# Swaps in a nanobody against APE_1980.1

The target is protein APE_1980.1 from Thermoproteota, possibly one domain of it: MEEHPRAWIISVGNELLIGRTINTNAAWLGSRLTLLGFEVERVVTVPDRVEDIAEEVGRALGRARVVITTGGLGPTYDDVTLQGVAMALGRGLKLHPGALEMVRRFYSKRGLGLTEDRVKMAMLPDGAEPLENPVGAAPGAVVEARGSLVASLPGVPSEMEAMFEKALRPLLEEIAPPGAVVECGIAVVGVPESSLAPYIKEASRVSPRVYVKSHPQGSEIGKPLVRVRVLARASTLEEARAEALKALEKVRRGVEELGGSISEEDSC

Starting nanobody, numbered sequentially: QVQLQESGGGLVQAGGSLRLSCAASGSIFSKRVVTWYRQAPGKQREWVATMLPSGRKLYASSVEGRFTLSRDNAKNTVYLQMNSLKPEDTAVYYCNLFDGDKEYWGQGTQVTVSS

Predicted structure:
């Protein structure tokens, strides 16, 4: 098994901790980071407190190649993520003119001006660069320190996703491990997961470069539906597809032997 | 209704000092975000310094330690004290504020630093 550069996701928000908001951002990010070739080592949720944010960012520095925070970038007094990041780095916050222009432009287009609270959103850790927010007001931030790329994204899912795709993904691609990652799968009907298990195990052993997982989609009794997914990595896209297909063939053989059928196929 | 008037620009030798003033009518500086920008010929407008309503002062790294903001609330005026001037500081300097949802700019004052 090859070692992959590690990633940590640090989700900021009291609402996440008390269970009033489901942490969809972490799942979304985990999927994208995995497909880029990073090992998502930890997802950690912290309250809207400077010291707690700083503690977890600090633990990630030098351990993870990529550290992503989500949430806590807005204009209110309890939006403290960048203060926590700056504390972890041993730095202060400083007004970034690029970030200020992003905030100014966002509000100017809406017929609104700058207030002290809106200027706050342009205060970044010293040495950080802003990430443009294509959807909302708050810029993100990115800074390299102690071998870690630390990026802070907003908490609203549409803002976070847009900023990731537009601004952060290109930076991550520059530091991602070489090679290609593919994901494909099949939906199996009429075979319980417990009956598929030996074939899933055999498929996972085809290569150290594949990961095979089954996900039952309801009752194992009656008309079971099991979704089988294969993730494969190789030096080229063609090789990654071949590894994935080899593993899937083991599963297909099992489905046939067990008298099941395949209702859907997500090709590589 | 809101008008900004810059003054205090001029020609100065490198190493010299100037104090720019921005006086406002129709708005109260102590309640507003007030910013100085500058623009050299052929270049984009550059942020120089910002005075927040709280009195907090923020500076671009290129001018920090050399330029100082101050505010006289009785005169409704913001000042930019510019010391240790360099030829690179040559620009038209603009005062900017937001009053409510509207942005206002002064006409600018020329600063020329000769070597």
């Amino acid at each position: 098994m090859e070692e992959h550069p590690r990633a940590w996701i640090i989700s900021v928000g009291n609402e996440l901790l008390i269970g009033r908001t489901i942490n969809t951002n972490a799942a979304w990010l985990g999927s994208r980071l995995t497909l880029l070739g990073f090992e998502v080592e930890r997802v950690v949720t912290v309250p809207d407190r400077v010291e707690d944010i700083a503690e977890e960012v600090g633990r990630a520095l030098g351990r993870a190649r990529v550290v992503i925070t989500t949430g806590g970038l807005g204009p209110t007094y309890d939006d403290v993520t960048l203060q926590g990041v700056a504390m972890a780095l041993g730095r202060g916050l400083k007004l970034h003119p690029g970030a200020l222009e992003m905030v100014r432009r966002f509000y100017s287009k809406r017929g609104l001006g700058l207030t002290e609270d809106r200027v706050k959103m342009a205060m970044l850790p010293d040495g950080a660069e802003p990430l443009e927010n294509p959807v909302g007001a708050a810029p993100g931030a990115v800074v390299e320190a102690r071998g870690s790329l630390v990026a802070s994204l907003p908490g609203v899912p549409s803002e976070m996703e847009a900023m990731f795709e537009k601004a952060l993904r290109p930076l991550l691609e520059e530091i991602a491990p070489p090679g290609a990652v593919v994901e494909c799968g099949i939906a199996v009907v009429g075979v319980p997961e417990s009956s598929l298990a030996p074939y899933i195990k055999e498929a996972s052993r085809v290569s150290p470069r594949v990961y095979v997982k089954s996900h039952p989609q309801g009752s194992e009794i009656g008309k079971p539906l099991v979704r089988v997914r294969v993730l494969a990595r190789a030096s080229t896209l063609e090789e990654a597809r071949a590894e994935a297909l080899k593993a899937l063939e083991k599963v297909r053989r099992g489905v046939e032997e067990l008298g099941g059928s395949i209702s859907e196929e997500d090709s590589c | 209704q809101v008008q900004l008037q810059e003054s205090g620009g001029g020609l100065v030798q490198a190493g010299g000092s100037l104090r720019l003033s921005c006086a406002a009518s129709g708005s109260i500086f102590s309640k507003r975000v007030v910013t100085w920008y500058r623009q050299a010929p052929g270049k984009q407008r550059e942020w120089v310094a910002t005075m927040l309503p709280s009195g907090r002062k923020l500076y671009a790294s290129s001018v920090e330690g050399r330029f100082t903001l101050s505010r006289d609330n009785a005169k409704n005026t913001v000042y930019l004290q510019m010391n240790s001037l360099k030829p690179e500081d040559t620009a038209v300097y603009y005062c900017n504020l937001f009053d409510g949802d509207k942005e206002y700019w002064g006409q600018g004052t020329q600063v020329t630093v000769s070597s």

All structures and binding effects here are computational predictions, with no experimental measurement behind them.

1. Does P53G/L58I compromise recognition of the target? Yes, predicted recognition falls far below that of the starting design, which remains the reference. In the binder's CDR2, P53 rests against target E116, and L58 against target L95 and M123. The variant has no reliable pose. Glycine may loosen the loop, and isoleucine may fit the hydrophobic patch poorly, but their effects cannot be separated.

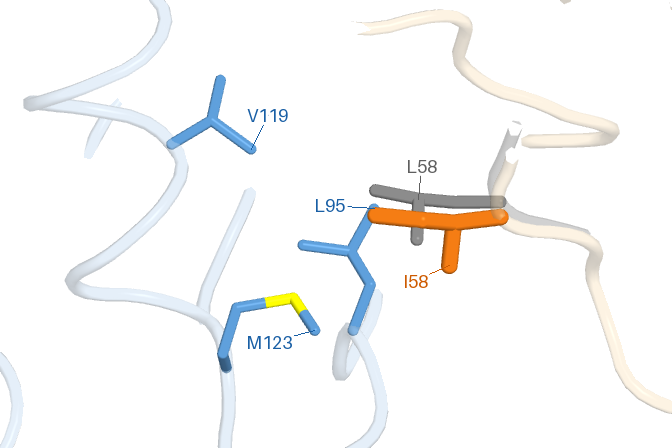
L58I beside target L95, V119 and M123, with the old side chain grey, the new one orange and target residues blue. Dashes in these pictures mark polar contacts in a single prediction; some don't hold up in repeat predictions, and the text doesn't count them.

2. Is T50I/L52P a gain, a loss or neutral for binding? A predicted loss, so the reference stands. Binder T50 only grazes target L95, while binder L52 lies against target E116 and V119. The variant cannot be placed with confidence. Proline could remove leucine's packing and distort CDR2, though the larger side chain at 50 may also contribute.

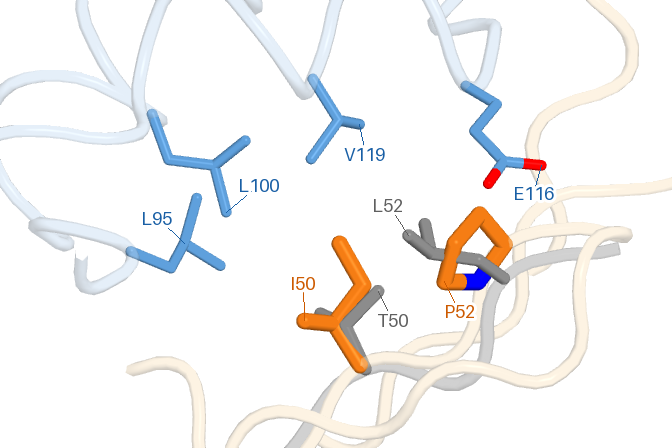
T50I/L52P laid onto the earlier pose, with target L95, L100, E116 and V119.

3. Does V33P/E103S confer improved recognition of the target? No, predicted recognition worsens sharply, and neither swap is kept. V33 in CDR1 sits against target T115 and V119, and E103 in CDR3 forms a salt bridge with target R104. No dependable pose emerges afterwards. Serine cannot supply the charge, and proline may disturb the backbone, so either could be responsible.

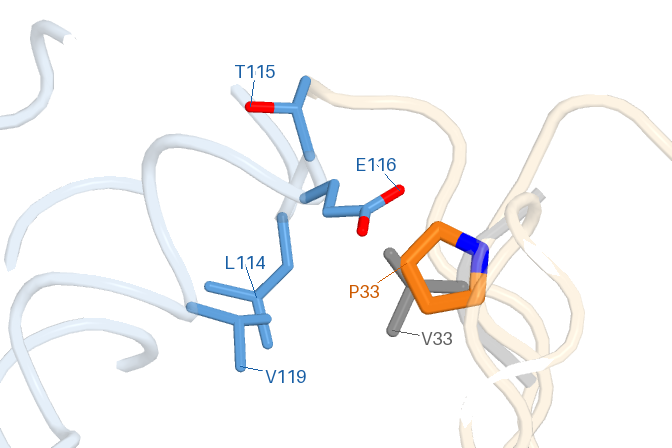
V33P laid onto the earlier pose, with target L114, T115, E116 and V119.

4. Does the R56K/F98Y variant lose affinity for the target? No, predicted affinity is roughly preserved, and the reference is unchanged. At CDR2 position 56, lysine keeps arginine's charge and its faint contact with target M123. In CDR3, Y98 covers target R104, G113 and L114 as F98 does, suggesting that the extra hydroxyl is accommodated but adds little.

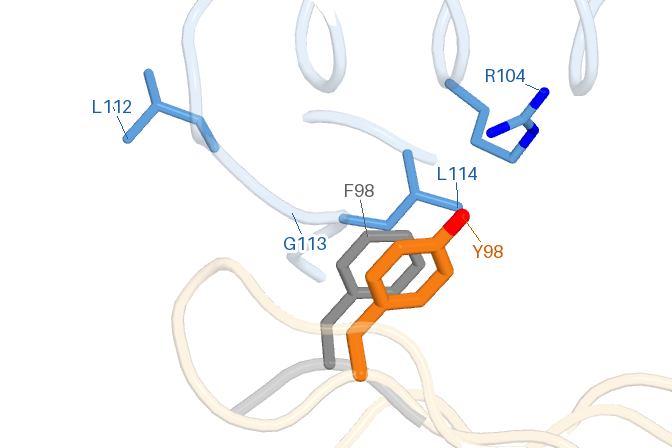
F98Y with target R104, L112, G113 and L114.

5. Is complex formation favoured or disfavoured by Y59W/G100L? It is predicted to be disfavoured, and both swaps are dropped. Y59 in CDR2 has no consistent target contact, and G100 in CDR3 only brushes target G113. The variant's placement is uncertain, and these sparse contacts do not explain the loss. One possibility is that CDR3 needs glycine's backbone freedom.

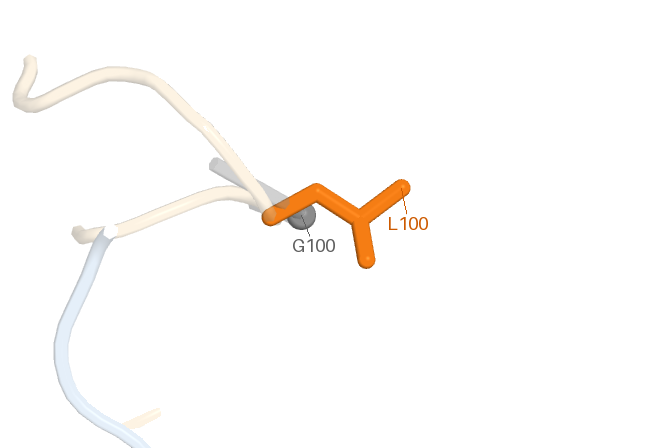
G100L, with no target residue close enough to draw.

6. Does R32N compromise binding relative to the reference? No, predicted binding about matches it, so the reference stays. Neither arginine nor asparagine at this CDR1 position makes lasting contact with the target, which may be why removing the charge matters little.

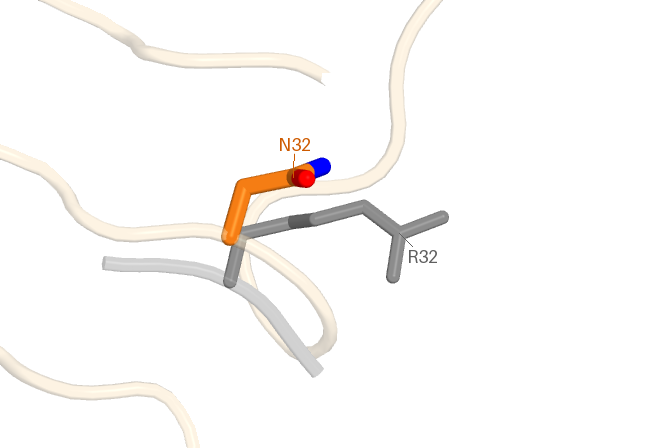
R32N, with no target residue within drawing distance.

7. Does T50E/D101G compromise recognition of the target? Yes, predicted recognition is severely compromised, and the pair is discarded. Binder T50 lies at the edge of target L95, and D101 in CDR3 leans on target G111 and L112. The variant finds no convincing pose. A charge beside hydrophobic L95 could be costly, as could losing the aspartate's contacts.

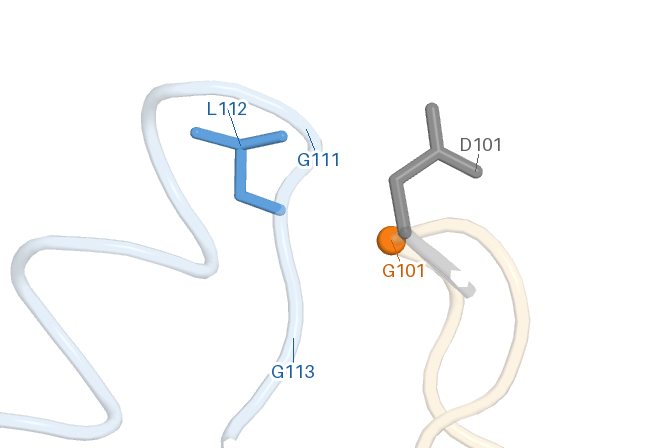
D101G laid onto the earlier pose, with target G111, L112 and G113.

8. Does R32N/R56Q confer improved recognition of the target? Yes, predicted recognition improves, and this variant becomes the reference. Binder position 32 still has no steady contact. Binder Q56 lightly touches target E116 as well as M123, which R56 already grazes. Since R32N alone is neutral, R56Q probably makes the difference, at least alongside N32, although such faint contacts do not explain why.

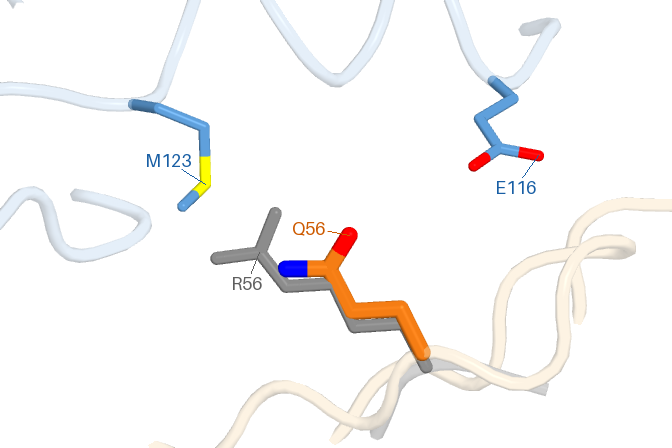
R56Q with target E116 and M123.

9. Does the V33T variant lose affinity for the target? Yes, much of the predicted affinity is lost, so valine stays. Binder V33 nestles against target T115 and V119, whereas the threonine variant has no reliable pose. Threonine has nearly the same shape but replaces a methyl with a hydroxyl, which suggests that this spot needs a nonpolar surface.

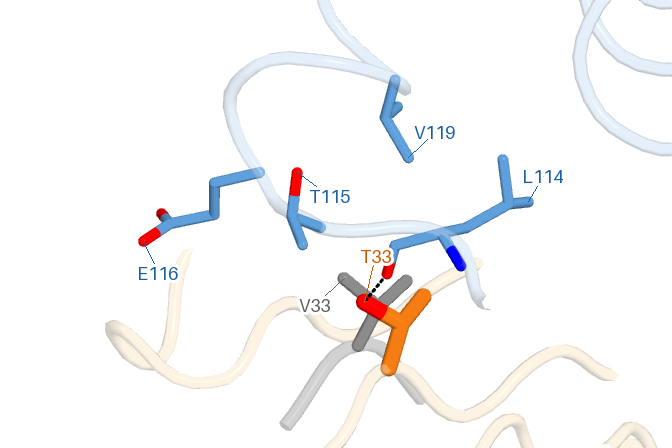
V33T with target L114, T115, E116 and V119.

10. Is complex formation favoured or disfavoured by F98L/D101A? It is strongly disfavoured in the prediction, and the reference holds. Binder F98 lies across target R104, G113 and L114, and binder D101 meets target L112. With both shortened, the nanobody cannot be confidently positioned. The new side chains may give up packing without offering hydrogen bonds in return, but neither can be blamed individually.

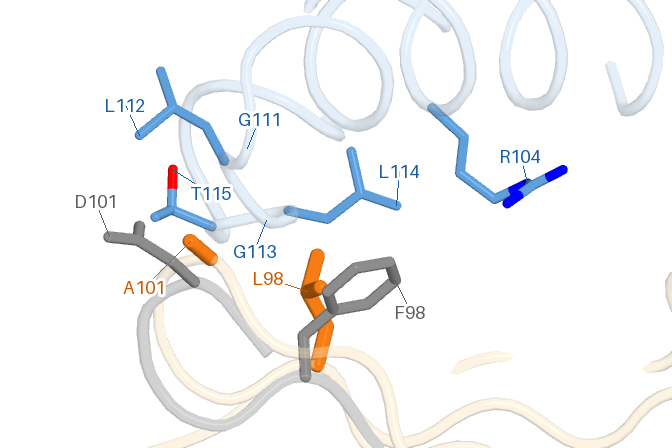
F98L/D101A laid onto the earlier pose, with target R104 and G111 through T115.

11. Does F98S/E103P compromise binding relative to the reference? No, it is a predicted improvement and becomes the new reference. Binder S98 gives up the ring's contact with target R104, but still meets G113 and L114 and adds a hydrogen bond to the L114 backbone. Binder position 103 trades its salt bridge to target R104 for proline packing against G113. Nearby, the backbone of binder G100 gains a hydrogen bond to target R118, while binder D101 loses its packing against target L112. The new hydrogen bonds may outweigh these losses.

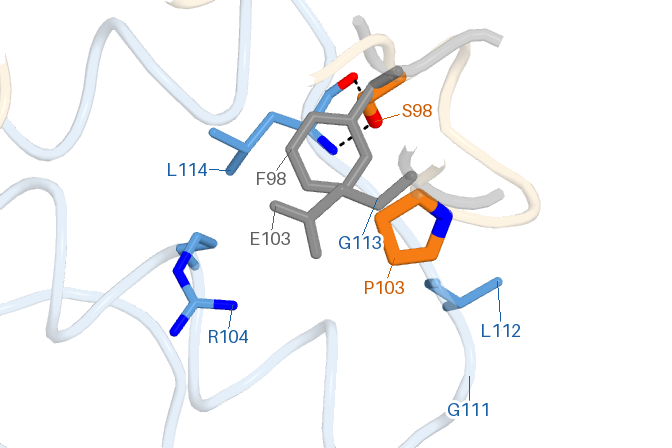
F98S/E103P with target R104 and G111 through L114.

12. Does S98F compromise recognition of the target? Yes, predicted recognition drops steeply, so serine is retained. Phenylalanine cannot make the side-chain hydrogen bond from binder S98 to target L114, and no trustworthy pose remains. Earlier designs accommodate F98 alongside binder E103, so the ring may be especially unsuitable when P103 leaves no salt bridge to compensate.

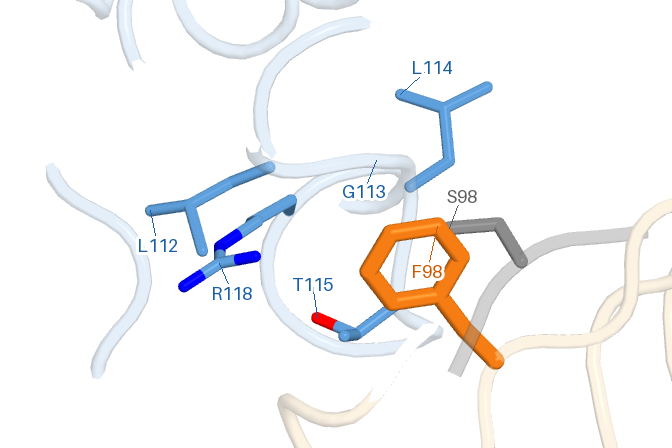
S98F with target L112, G113, L114, T115 and R118.

13. Is P103E a gain, a loss or neutral for binding? A predicted gain, and it becomes the reference. In place of proline's contact with target G113, binder E103 restores the salt bridge to target R104 and hydrogen-bonds to target S108. Framework W105 also settles against R104. This design differs from that of trial 8 only by F98S, so the gain in trial 11 appears to come from serine, despite the proline.

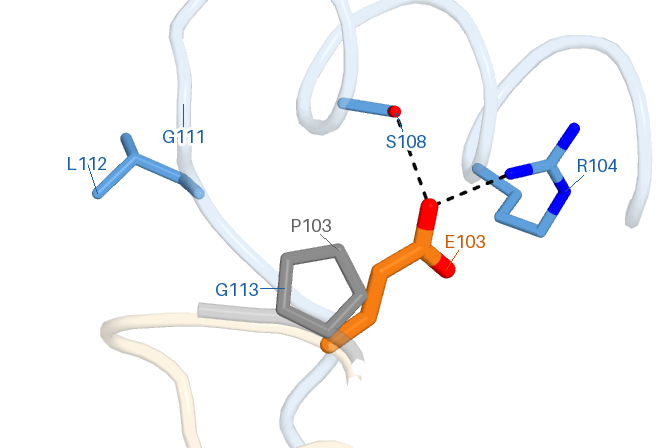
P103E with target R104, S108, G111, L112 and G113.

14. Does D99P/D101E confer improved recognition of the target? No, predicted recognition worsens, and neither swap is carried forward. In CDR3, D99 skims target L114, whereas P99 has no steady contact. Binder E101, like D101, only brushes target G111, L112 and G113. These small changes explain little, though proline might strain the backbone between the binder's hydrogen-bonding S98 and G100.

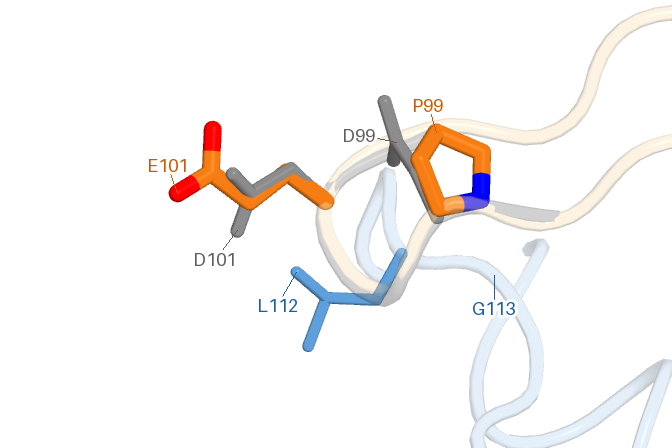
D99P/D101E with target L112 and G113.

15. Does the P53I/G100S variant lose affinity for the target? Yes, predicted affinity falls, leaving the reference in place. Binder position 53 exchanges packing against target E116 for a backbone hydrogen bond to it. Binder S100 keeps the bond to target R118, but glycine's backbone bonds with target G113 and L114 pass to binder D99, and binder S98 no longer rests on G113. CDR3 may fit less well after this shift, although losing the rigid P53 could also matter.

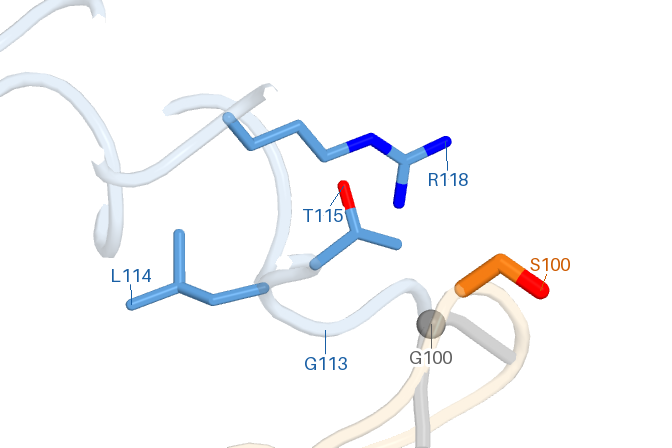
G100S with target G113, L114, T115 and R118.

The best design, from trial 13, carries R32N/R56Q/F98S and is predicted to bind far better than the start, with a confidently modelled interface: QVQLQESGGGLVQAGGSLRLSCAASGSIFSKNVVTWYRQAPGKQREWVATMLPSGQKLYASSVEGRFTLSRDNAKNTVYLQMNSLKPEDTAVYYCNLSDGDKEYWGQGTQVTVSS

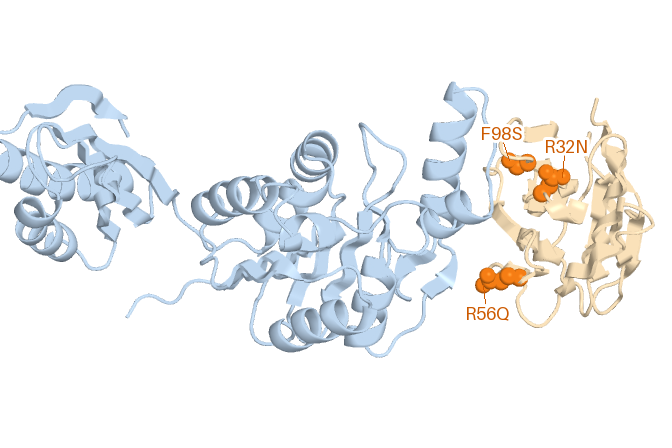
The final complex, with the target pale blue, the binder pale orange and side chains that differ from the start as orange spheres.

For this target, the predictions favour a CDR3 that hydrogen-bonds to the loop around target G113 and L114. Small, polar S98 reaches that backbone, G100 pairs with it and bonds to target R118, and acidic E103 engages target R104 and S108. Elsewhere they favour nonpolar packing: binder V33 against target L114, T115 and V119, binder L52 and P53 around target E116, and binder L58 against target L95 and M123. Binder S54 adds hydrogen bonds to E116, and neutral glutamine is preferred at peripheral position 56.

The framework contributes too. Its W47 covers target L95, P97 and L100, its W105 meets target R104, and its S61 bonds to target K94. Its R45 pairs with target E101, although it also lies near the like-charged R104.

The predictions argue against a polar threonine at binder position 33, a return to phenylalanine at 98 and giving up the charge at 103. Prolines at 33, 52 or 99, a charge at 50 and larger residues at 100 also look unfavourable, though each is seen only together with another swap.